The target was a tetratricopeptide repeat protein, with this sequence: MNIPFEMGYTFDENLREEPLSLAEMKQGIVFLKEHLQEGSLYGKNCGLIGVYERIAGNLPESKYYLQEAIAYYTNLNNKEGLFVNKLRLAHTYHWEQNFHTANTLFTELQHMLPNVPTYKDFFYQHYGKSKLDEGDFHTALTYFQKALQIRLQKGNEELIHSTKLCIAYCMSRR

The binder began as this minibinder: MNEKLKELLKKNPEDMSDEEKEEFVEEVEEESANYDEEQKKEVAEAIYKGFSDEFLSYFLKPFGLKPTAENIFIYFFLNFLY

The two are predicted to dock like this:
Amino acid sequence: MNIPFEMGYTFDENLREEPLSLAEMKQGIVFLKEHLQEGSLYGKNCGLIGVYERIAGNLPESKYYLQEAIAYYTNLNNKEGLFVNKLRLAHTYHWEQNFHTANTLFTELQHMLPNVPTYKDFFYQHYGKSKLDEGDFHTALTYFQKALQIRLQKGNEELIHSTKLCIAYCMSRR
Amino acid sequence: MNEKLKELLKKNPEDMSDEEKEEFVEEVEEESANYDEEQKKEVAEAIYKGFSDEFLSYFLKPFGLKPTAENIFIYFFLNFLY
Repeated sequence: MNIPFEMGYTFDENLREEPLSLAEMKQGIVFLKEHLQEGSLYGKNCGLIGVYERIAGNLPESKYYLQEAIAYYTNLNNKEGLFVNKLRLAHTYHWEQNFHTANTLFTELQHMLPNVPTYKDFFYQHYGKSKLDEGDFHTALTYFQKALQIRLQKGNEELIHSTKLCIAYCMSRR
Repeated sequence: MNEKLKELLKKNPEDMSDEEKEEFVEEVEEESANYDEEQKKEVAEAIYKGFSDEFLSYFLKPFGLKPTAENIFIYFFLNFLY
């Protein structure tokens, strides 16, 4: 979907997305909600709204739309869509500092990984970021290294760089 | 892959306007929206093999992504880049 507003972001010092323009991103979220329809794209668009709401700082709305996406993919028995949106939900709880709920979701996600092996490095990096913010430096570094190993084997320069930033950040907070 | 996706992947980029390029992305997304992981990987691989780096960079460059099968997968199916 072409969103006629600035939806871009950068990563801040704490590895969190920061909107290039919060006002524009909020307009883009409204645009997405106004164009939300039942059909084949409902789950995808709910998931997208959930991600942008987290970046815009609206954590309750993020959780609501991610739960809508999860329900959609559960009903379809679509394991990939379920995994991705549950990972996004764990990420929102992590931002909320609700580590108990985030860790429950990460445990469920870890058990789902054999069904979605493509997402293993994305899981490790998200889990690592959450553990770092929880104060578990050792676990965070372990999982960032696991993500890096996979990404080095794949040879994806953009993802390798992302994980190296996570490791550098982790080392700076030790 | 369904037959509509197969027809989309046969299109010639030199015959596409900028509007048609955006429609191509929307049609791929719609037809593959509820595919599982393996099917989505197949779509991304087919797009990578079927189109030039120049065409793929039209979509990927604004997000800082080089034209690889994995980055095409990220572009079409993921929104939590890195």

Every structure and binding outcome here was computed, and none was measured in an experiment.

We begin with p.Lys40Val/p.Leu78Lys/p.Phe80Pro and its consequences: predicted binding worsened greatly. In the starting binder, Lys40 formed a salt bridge with target Glu80, Leu78 lay against target Tyr119 and Phe122, and Phe80 nestled among target Leu87, Arg88, Phe122 and His126. The variant could not be placed reliably, so its contacts were unknown. A charge beside aromatic rings may have been costly, but any of the mutations could have been responsible. The starting design remained the incumbent, the best so far.

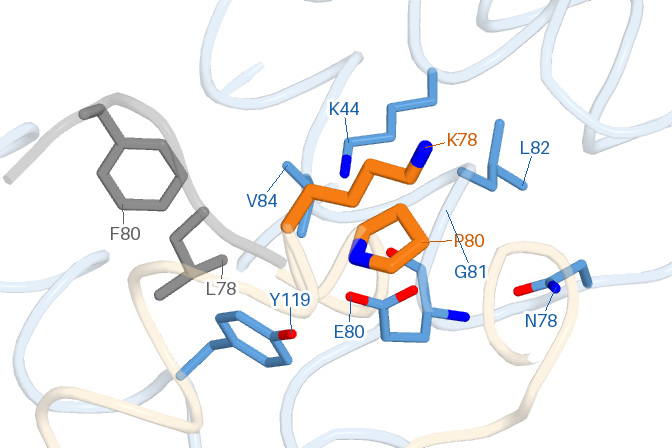
Here p.Leu78Lys/p.Phe80Pro is overlaid on the earlier pose, with old side chains gray, new ones orange, and target residues, including Glu80, Val84 and Tyr119, blue. Only one of the repeated predictions is pictured each time, with dashes for its possible hydrogen bonds; the text follows the consensus of the predictions, so the two can differ.

In the second trial, modelled binding with p.Asn34Leu/p.Phe80Leu fell sharply. Binder Asn34 had hydrogen-bonded to target Tyr72 and the backbone of target Ser40, which a leucine side chain cannot do. The binder also gave up its ring at position 80. No trustworthy complex emerged, and the effects could not be separated.

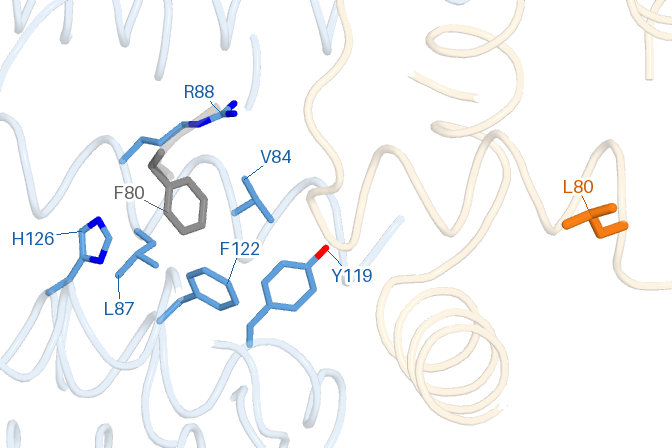
The earlier pose carries p.Phe80Leu near target Leu87, Arg88, Phe122 and His126.

Next the binder received p.Lys66Arg/p.Leu78Met/p.Phe80Trp, and the predicted outcome was essentially no change. Binder Arg66 formed its salt bridge with target Glu158 instead of Glu157, while Met78 kept leucine's aromatic partners. Binder Trp80 rested on target Val84, Tyr119 and Phe122, a shift from where phenylalanine had sat. Preserving charge and hydrophobic character seemed to be tolerated, but the incumbent stayed.

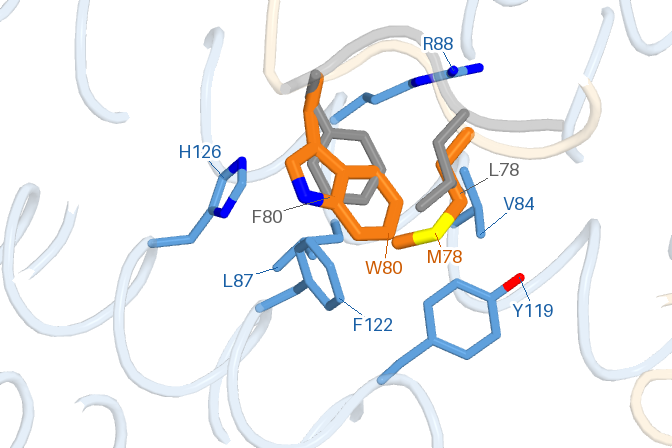
This view shows p.Leu78Met/p.Phe80Trp with target Val84, Arg88, Tyr119 and Phe122.

The p.Lys49Tyr/p.Lys66Pro/p.Leu78Lys variant's engagement with the target was predicted to fade badly. Binder Lys49 had no lasting partner, but Lys66 had paired with target Glu157 and hydrogen-bonded through its backbone to Glu158. Proline lacks both the charge and the backbone amide hydrogen, and lysine again replaced a hydrophobic residue at binder position 78. Without a dependable structure, both remained only suspects.

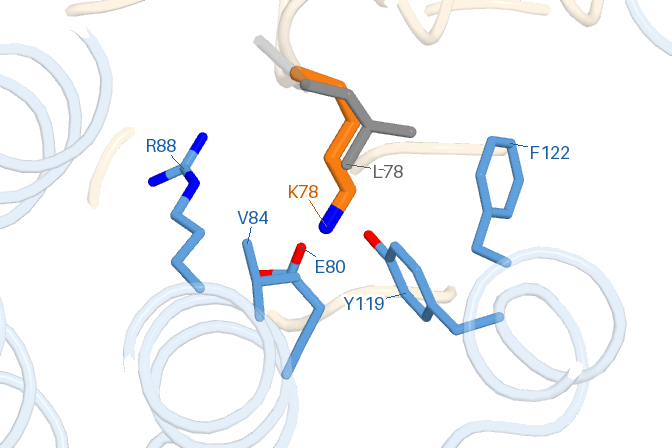
Superimposed on the earlier pose, p.Leu78Lys appears with target Arg88, Tyr119 and Phe122.

The p.Asp36Tyr/p.Glu70Tyr/p.Ile74Arg variant bound the target worse, by prediction. Binder Asp36 had only grazed the target, whereas Glu70 had a salt bridge to target Lys154 and a hydrogen bond to Asn156. Binder Ile74 had leaned on target Phe122 and Leu159, a greasy surface probably ill suited to arginine. The variant's own placement was too uncertain to check that idea.

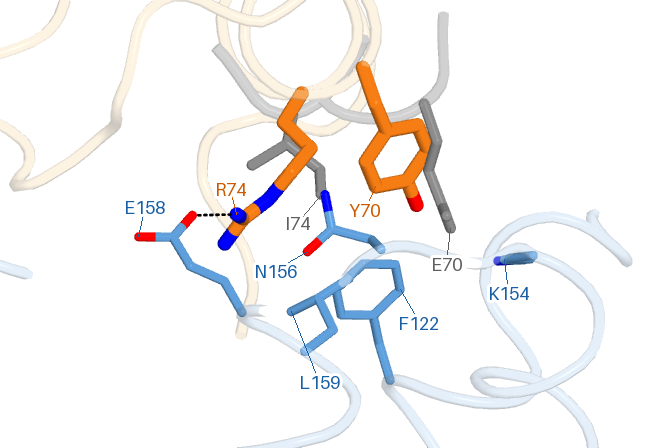
Target Phe122, Lys154, Asn156 and Leu159 are drawn around p.Glu70Tyr/p.Ile74Arg.

The sixth trial concerned p.Phe80Gly alone: predicted binding improved. The binder lost the ring's contacts with target Leu87, Arg88, Phe122 and His126, and glycine made no persistent contact in their place. Elsewhere, binder Glu37 picked up target Pro117. These contacts hardly explained the gain, though glycine's flexibility may have let the loop settle more comfortably. This variant became the incumbent.

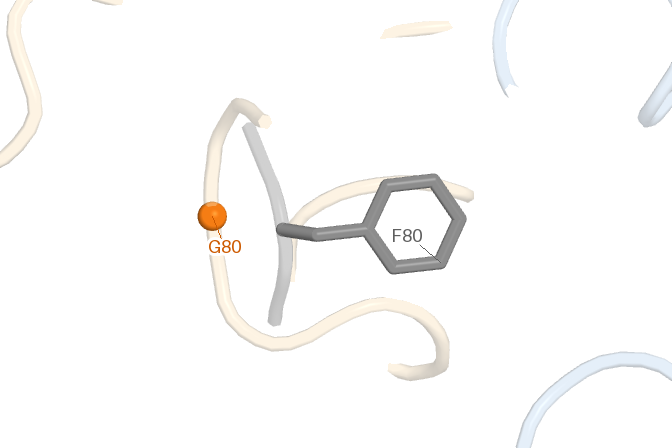
The site of p.Phe80Gly is shown with the old binder laid onto the new pose, and no target residue near enough to draw.

Against that new incumbent, computed binding with p.Glu70Gln/p.Phe77Asn dropped steeply. Binder Gln70 made only a hydrogen bond to the backbone of target Lys154, giving up the salt bridge to that lysine and the bond to Asn156. This suggested that the negative charge had been useful despite target Asp121 nearby. However, binder position 77, though only in light contact with the target before and after, lost a ring that might have supported the binder's own fold.

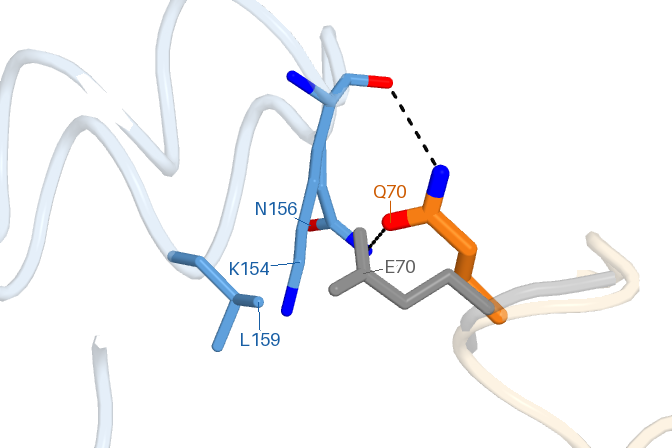
The mutation p.Glu70Gln is seen beside target Lys154, Asn156 and Leu159.

The next change was p.Asp36Thr/p.Glu37Tyr, and the outcome was a large decline in predicted binding. Binder position 36 stayed peripheral. Binder Glu37 had fitted against target Glu80 and the stretch from Val116 to Tyr119, hydrogen-bonding to the side chain and backbone of Thr118. Tyrosine still touched target Pro117 and Thr118 but lost those bonds, and binder Asn34 let go of target Ser40 and Tyr72. A bulky ring seemed a poor substitute for the carboxylate.

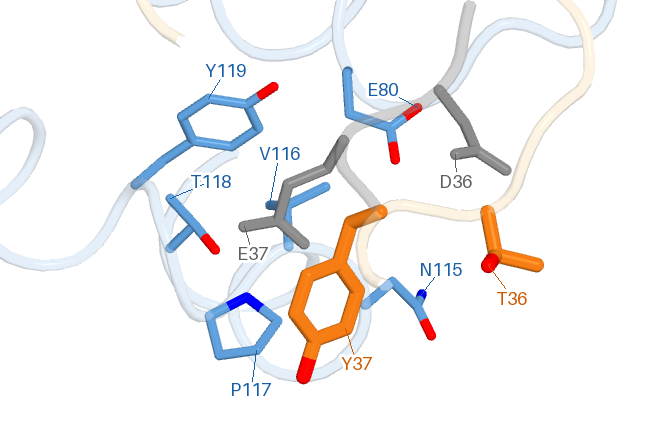
Here p.Asp36Thr/p.Glu37Tyr appears with target Glu80 and Asn115 through Tyr119.

With p.Asn34Thr/p.Leu65His/p.Leu78Gln, engagement was expected to weaken greatly, and no convincing arrangement of the complex was found. Binder Leu65 had merely brushed target Glu158. Likelier causes were disruption of binder Asn34's hydrogen bonds, or a polar glutamine where binder Leu78 had covered target Tyr119 and Phe122. The latter would fit the earlier results with lysine and methionine.

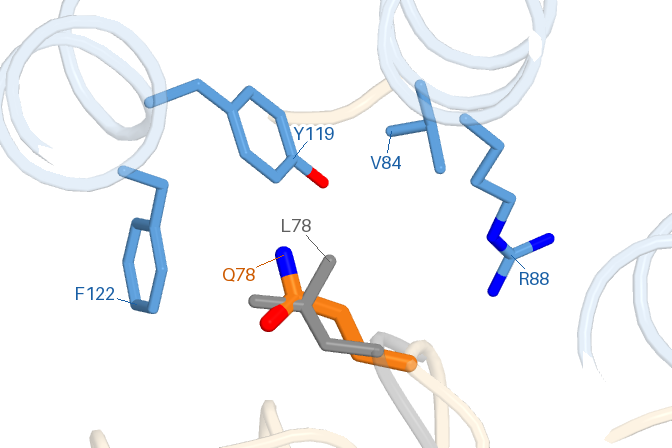
An overlay on the earlier pose shows p.Leu78Gln with target Val84, Arg88, Tyr119 and Phe122.

The p.Glu29Arg/p.Lys40Val variant bound far worse, according to the calculation, and had no reliable placement. Binder Glu29 had lain against target Lys44, so arginine might have been repelled, while valine could not maintain binder Lys40's salt bridge to target Glu80. Valine at 40 had also featured in the first trial, but neither trial isolated it.

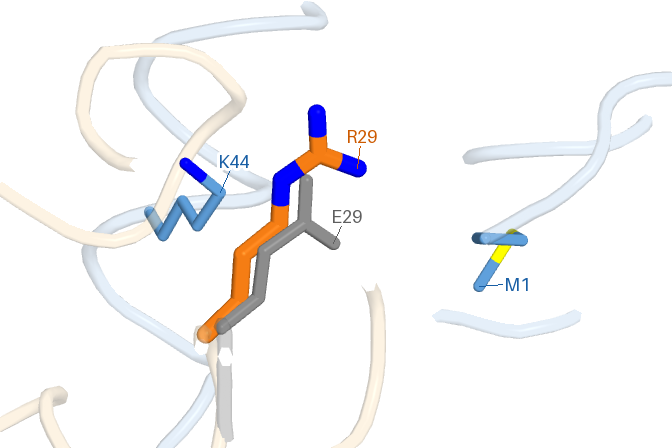
Target Met1 and Lys44 accompany p.Glu29Arg, laid onto the earlier pose.

It was p.Phe76Leu whose consequences came next: modelled binding worsened severely. Binder Phe76 had engaged the target only through a backbone hydrogen bond to Lys44, which leucine could in principle also make, so the contacts did not explain the result. The variant could not be positioned with confidence. Perhaps the ring had braced the binder's fifth helix against the rest of its fold.

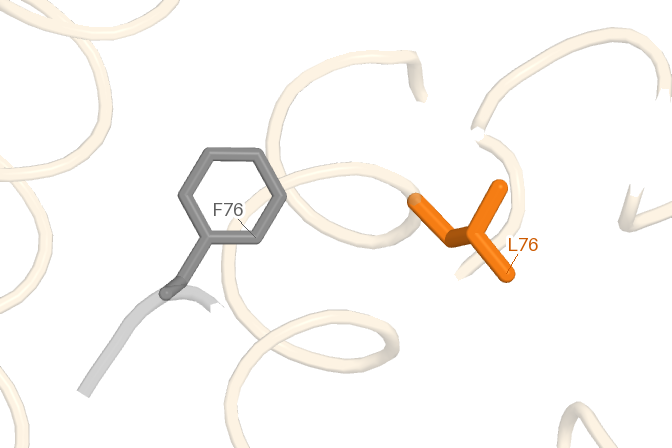
The mutation p.Phe76Leu is superimposed on the earlier pose, with no target residue close enough to show.

Predicted binding with p.Glu22Val/p.Glu37Lys/p.Lys66Ile deteriorated greatly, leaving the geometry uncertain. Binder Glu22 had only skimmed target Asn2. More plausibly, lysine at binder position 37 could not accept hydrogen bonds from target Thr118 as glutamate could, and isoleucine at binder position 66 offered no charge to target Glu157. The incumbent still carried only p.Phe80Gly.

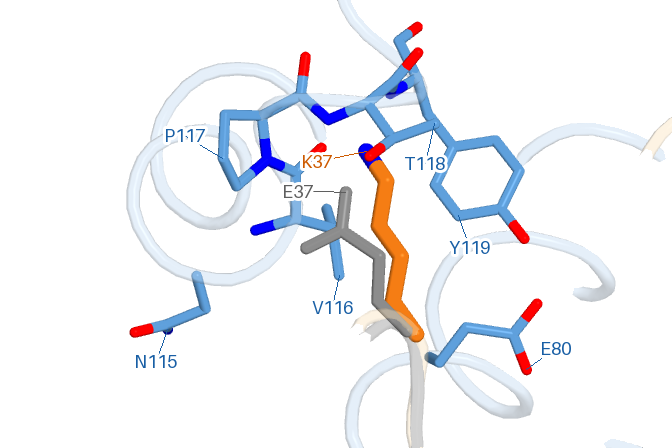
On the earlier pose, p.Glu37Lys is displayed with target Glu80, Pro117, Thr118 and Tyr119.

The binder then received p.Lys40Gln/p.Asn79Gln, and the computed outcome was an improvement in binding. Binder Gln40 traded the salt bridge with target Glu80 for a hydrogen bond to Tyr119, which valine's side chain could not have offered. Binder Gln79 stayed against target Leu48 and added a backbone hydrogen bond to Arg88. Meanwhile, binder Glu37 gained a backbone bond to target Glu80, and binder Asn34 lost its bonds to target Ser40 and Tyr72, which were apparently dispensable here. Both mutations entered the incumbent, their separate contributions unknown.

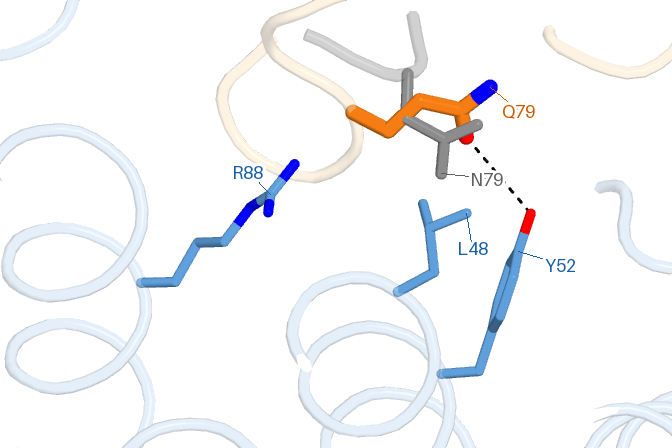
This close-up shows p.Asn79Gln with target Leu48, Tyr52 and Arg88.

The p.Gly80Pro/p.Leu81Phe variant's engagement was predicted to fall away sharply. In the incumbent, the backbone of Gly80 now bonded to target Arg54; proline instead bonded to target Tyr9 and touched Val51 and Tyr52. Binder Phe81 kept leucine's partners, target Val84, Leu87, Arg88 and His126, but binder Gln79 came off target Leu48. New contacts were evidently no guarantee of improvement. Proline's rigidity or phenylalanine's bulk may have strained the loop.

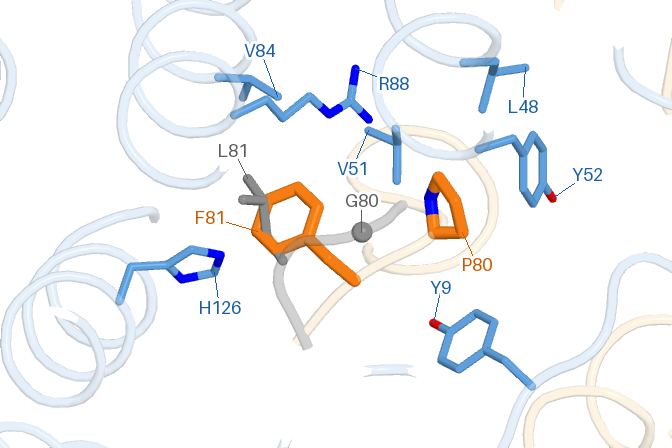
Target Tyr9, Val51, Tyr52, Val84 and Arg88 frame p.Gly80Pro/p.Leu81Phe.

The p.Glu22Asn/p.Glu29Arg/p.Phe73Leu variant bound the target better, by prediction, and became the incumbent. Binder Asn22 stayed against target Asn2. Binder Glu29 had touched target Lys44 and bonded to the backbone of Met1; arginine lay along target Met1 and Leu41 and hydrogen-bonded to Asn45, despite Lys44's positive charge nearby. Binder Leu73 relinquished the ring's contacts with target Thr118 and Tyr119, while binder Lys41 gained a hydrogen bond to that threonine. Arginine's earlier setback therefore probably reflected the accompanying valine or the different background.

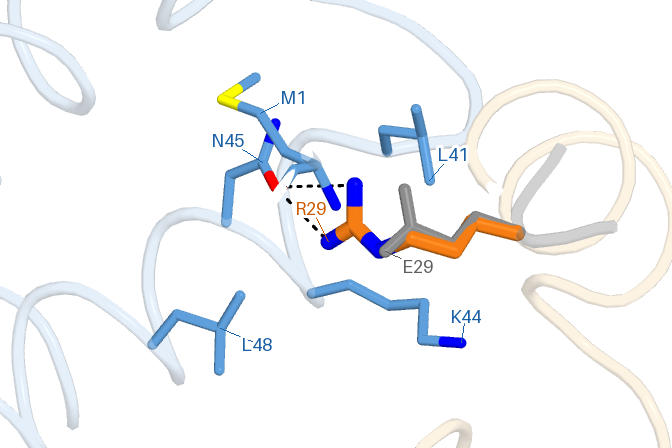
Here p.Glu29Arg is drawn with target Met1, Leu41, Lys44 and Asn45.

Then came p.Ala33Lys/p.Lys66Pro/p.Gln79Glu and its consequences: modelled binding declined steeply, with no credible complex. Binder Ala33 had sat against target Ser40, where lysine might have been crowded. Proline again removed the binder's charge beside target Glu157, and glutamate brought a charge to where binder Gln79 had met hydrophobic target Leu48. Any of these mutations could have been responsible, and none was kept.

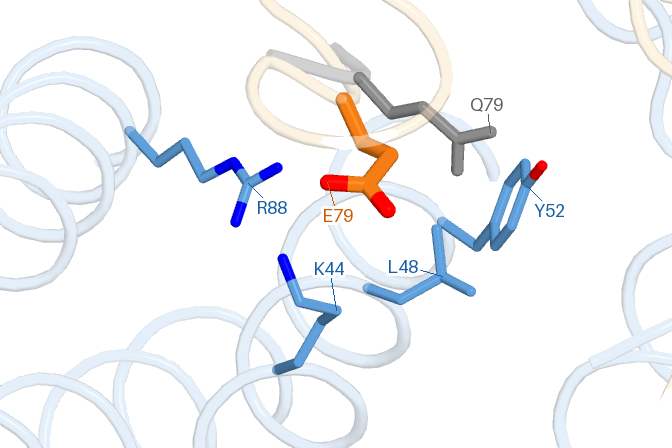
The earlier pose carries p.Gln79Glu near target Lys44, Leu48, Tyr52 and Arg88.

Predicted binding with p.Arg29Met worsened. Methionine only brushed target Met1, Leu41 and Lys44 and lost the hydrogen bond to Asn45, while binder Leu81 slipped off target Arg88. This single mutation suggested that arginine's reach and hydrogen bonding outweighed any repulsion from the neighbouring target lysine. The incumbent kept Arg29.

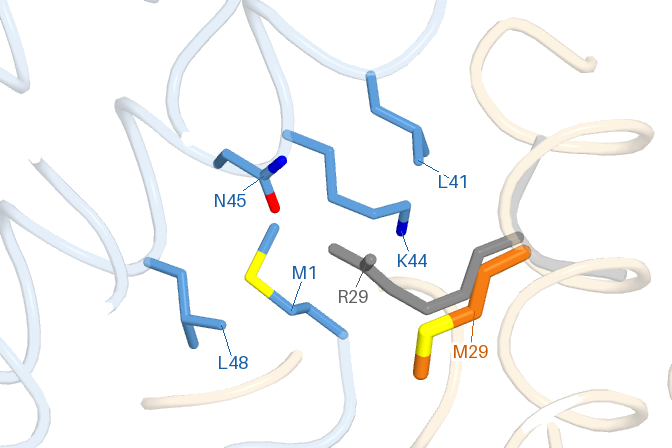
The mutation p.Arg29Met is shown with target Met1, Leu41, Lys44 and Asn45.

The best design overall carried p.Glu22Asn/p.Glu29Arg/p.Lys40Gln/p.Phe73Leu/p.Asn79Gln/p.Phe80Gly. Its interface was confidently modelled, and its predicted binding was far better than the starting design's. Its sequence was: MNEKLKELLKKNPEDMSDEEKNEFVEEVREESANYDEEQQKEVAEAIYKGFSDEFLSYFLKPFGLKPTAENILIYFFLQGLY

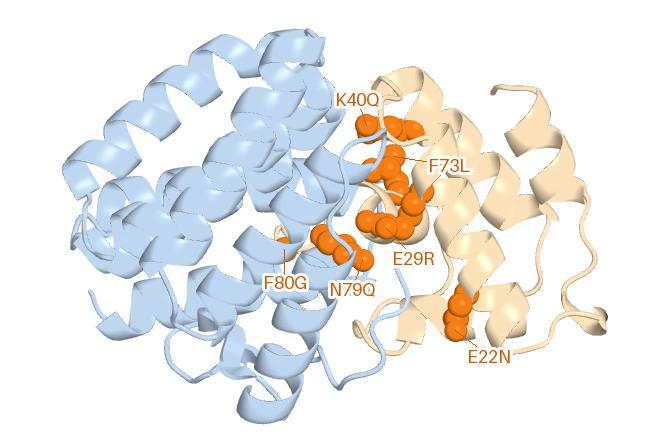
The whole final complex shows the target in pale blue, the binder in pale orange, and side chains that differ from the start as orange spheres.

So what did this target want? The predictions favored hydrophobic binder residues at 74, 78 and 81, against the target surface formed by Val84, Leu87, Tyr119, Phe122 and Leu159. Around these, they favored binder Glu37 at target Thr118, binder Glu70 at target Lys154, a positive charge at binder position 66 near target Glu157 and Glu158, and binder Arg29 reaching target Asn45. Within the binder they also preferred Phe76, Gly80 and the glutamines at 40 and 79 taken together. They disfavored leucine at 76 and methionine at 29 and, on evidence from combined mutations only, polar residues at 78, valine at 40, proline at 66 or 80, and loss of the carboxylates at 37 and 70.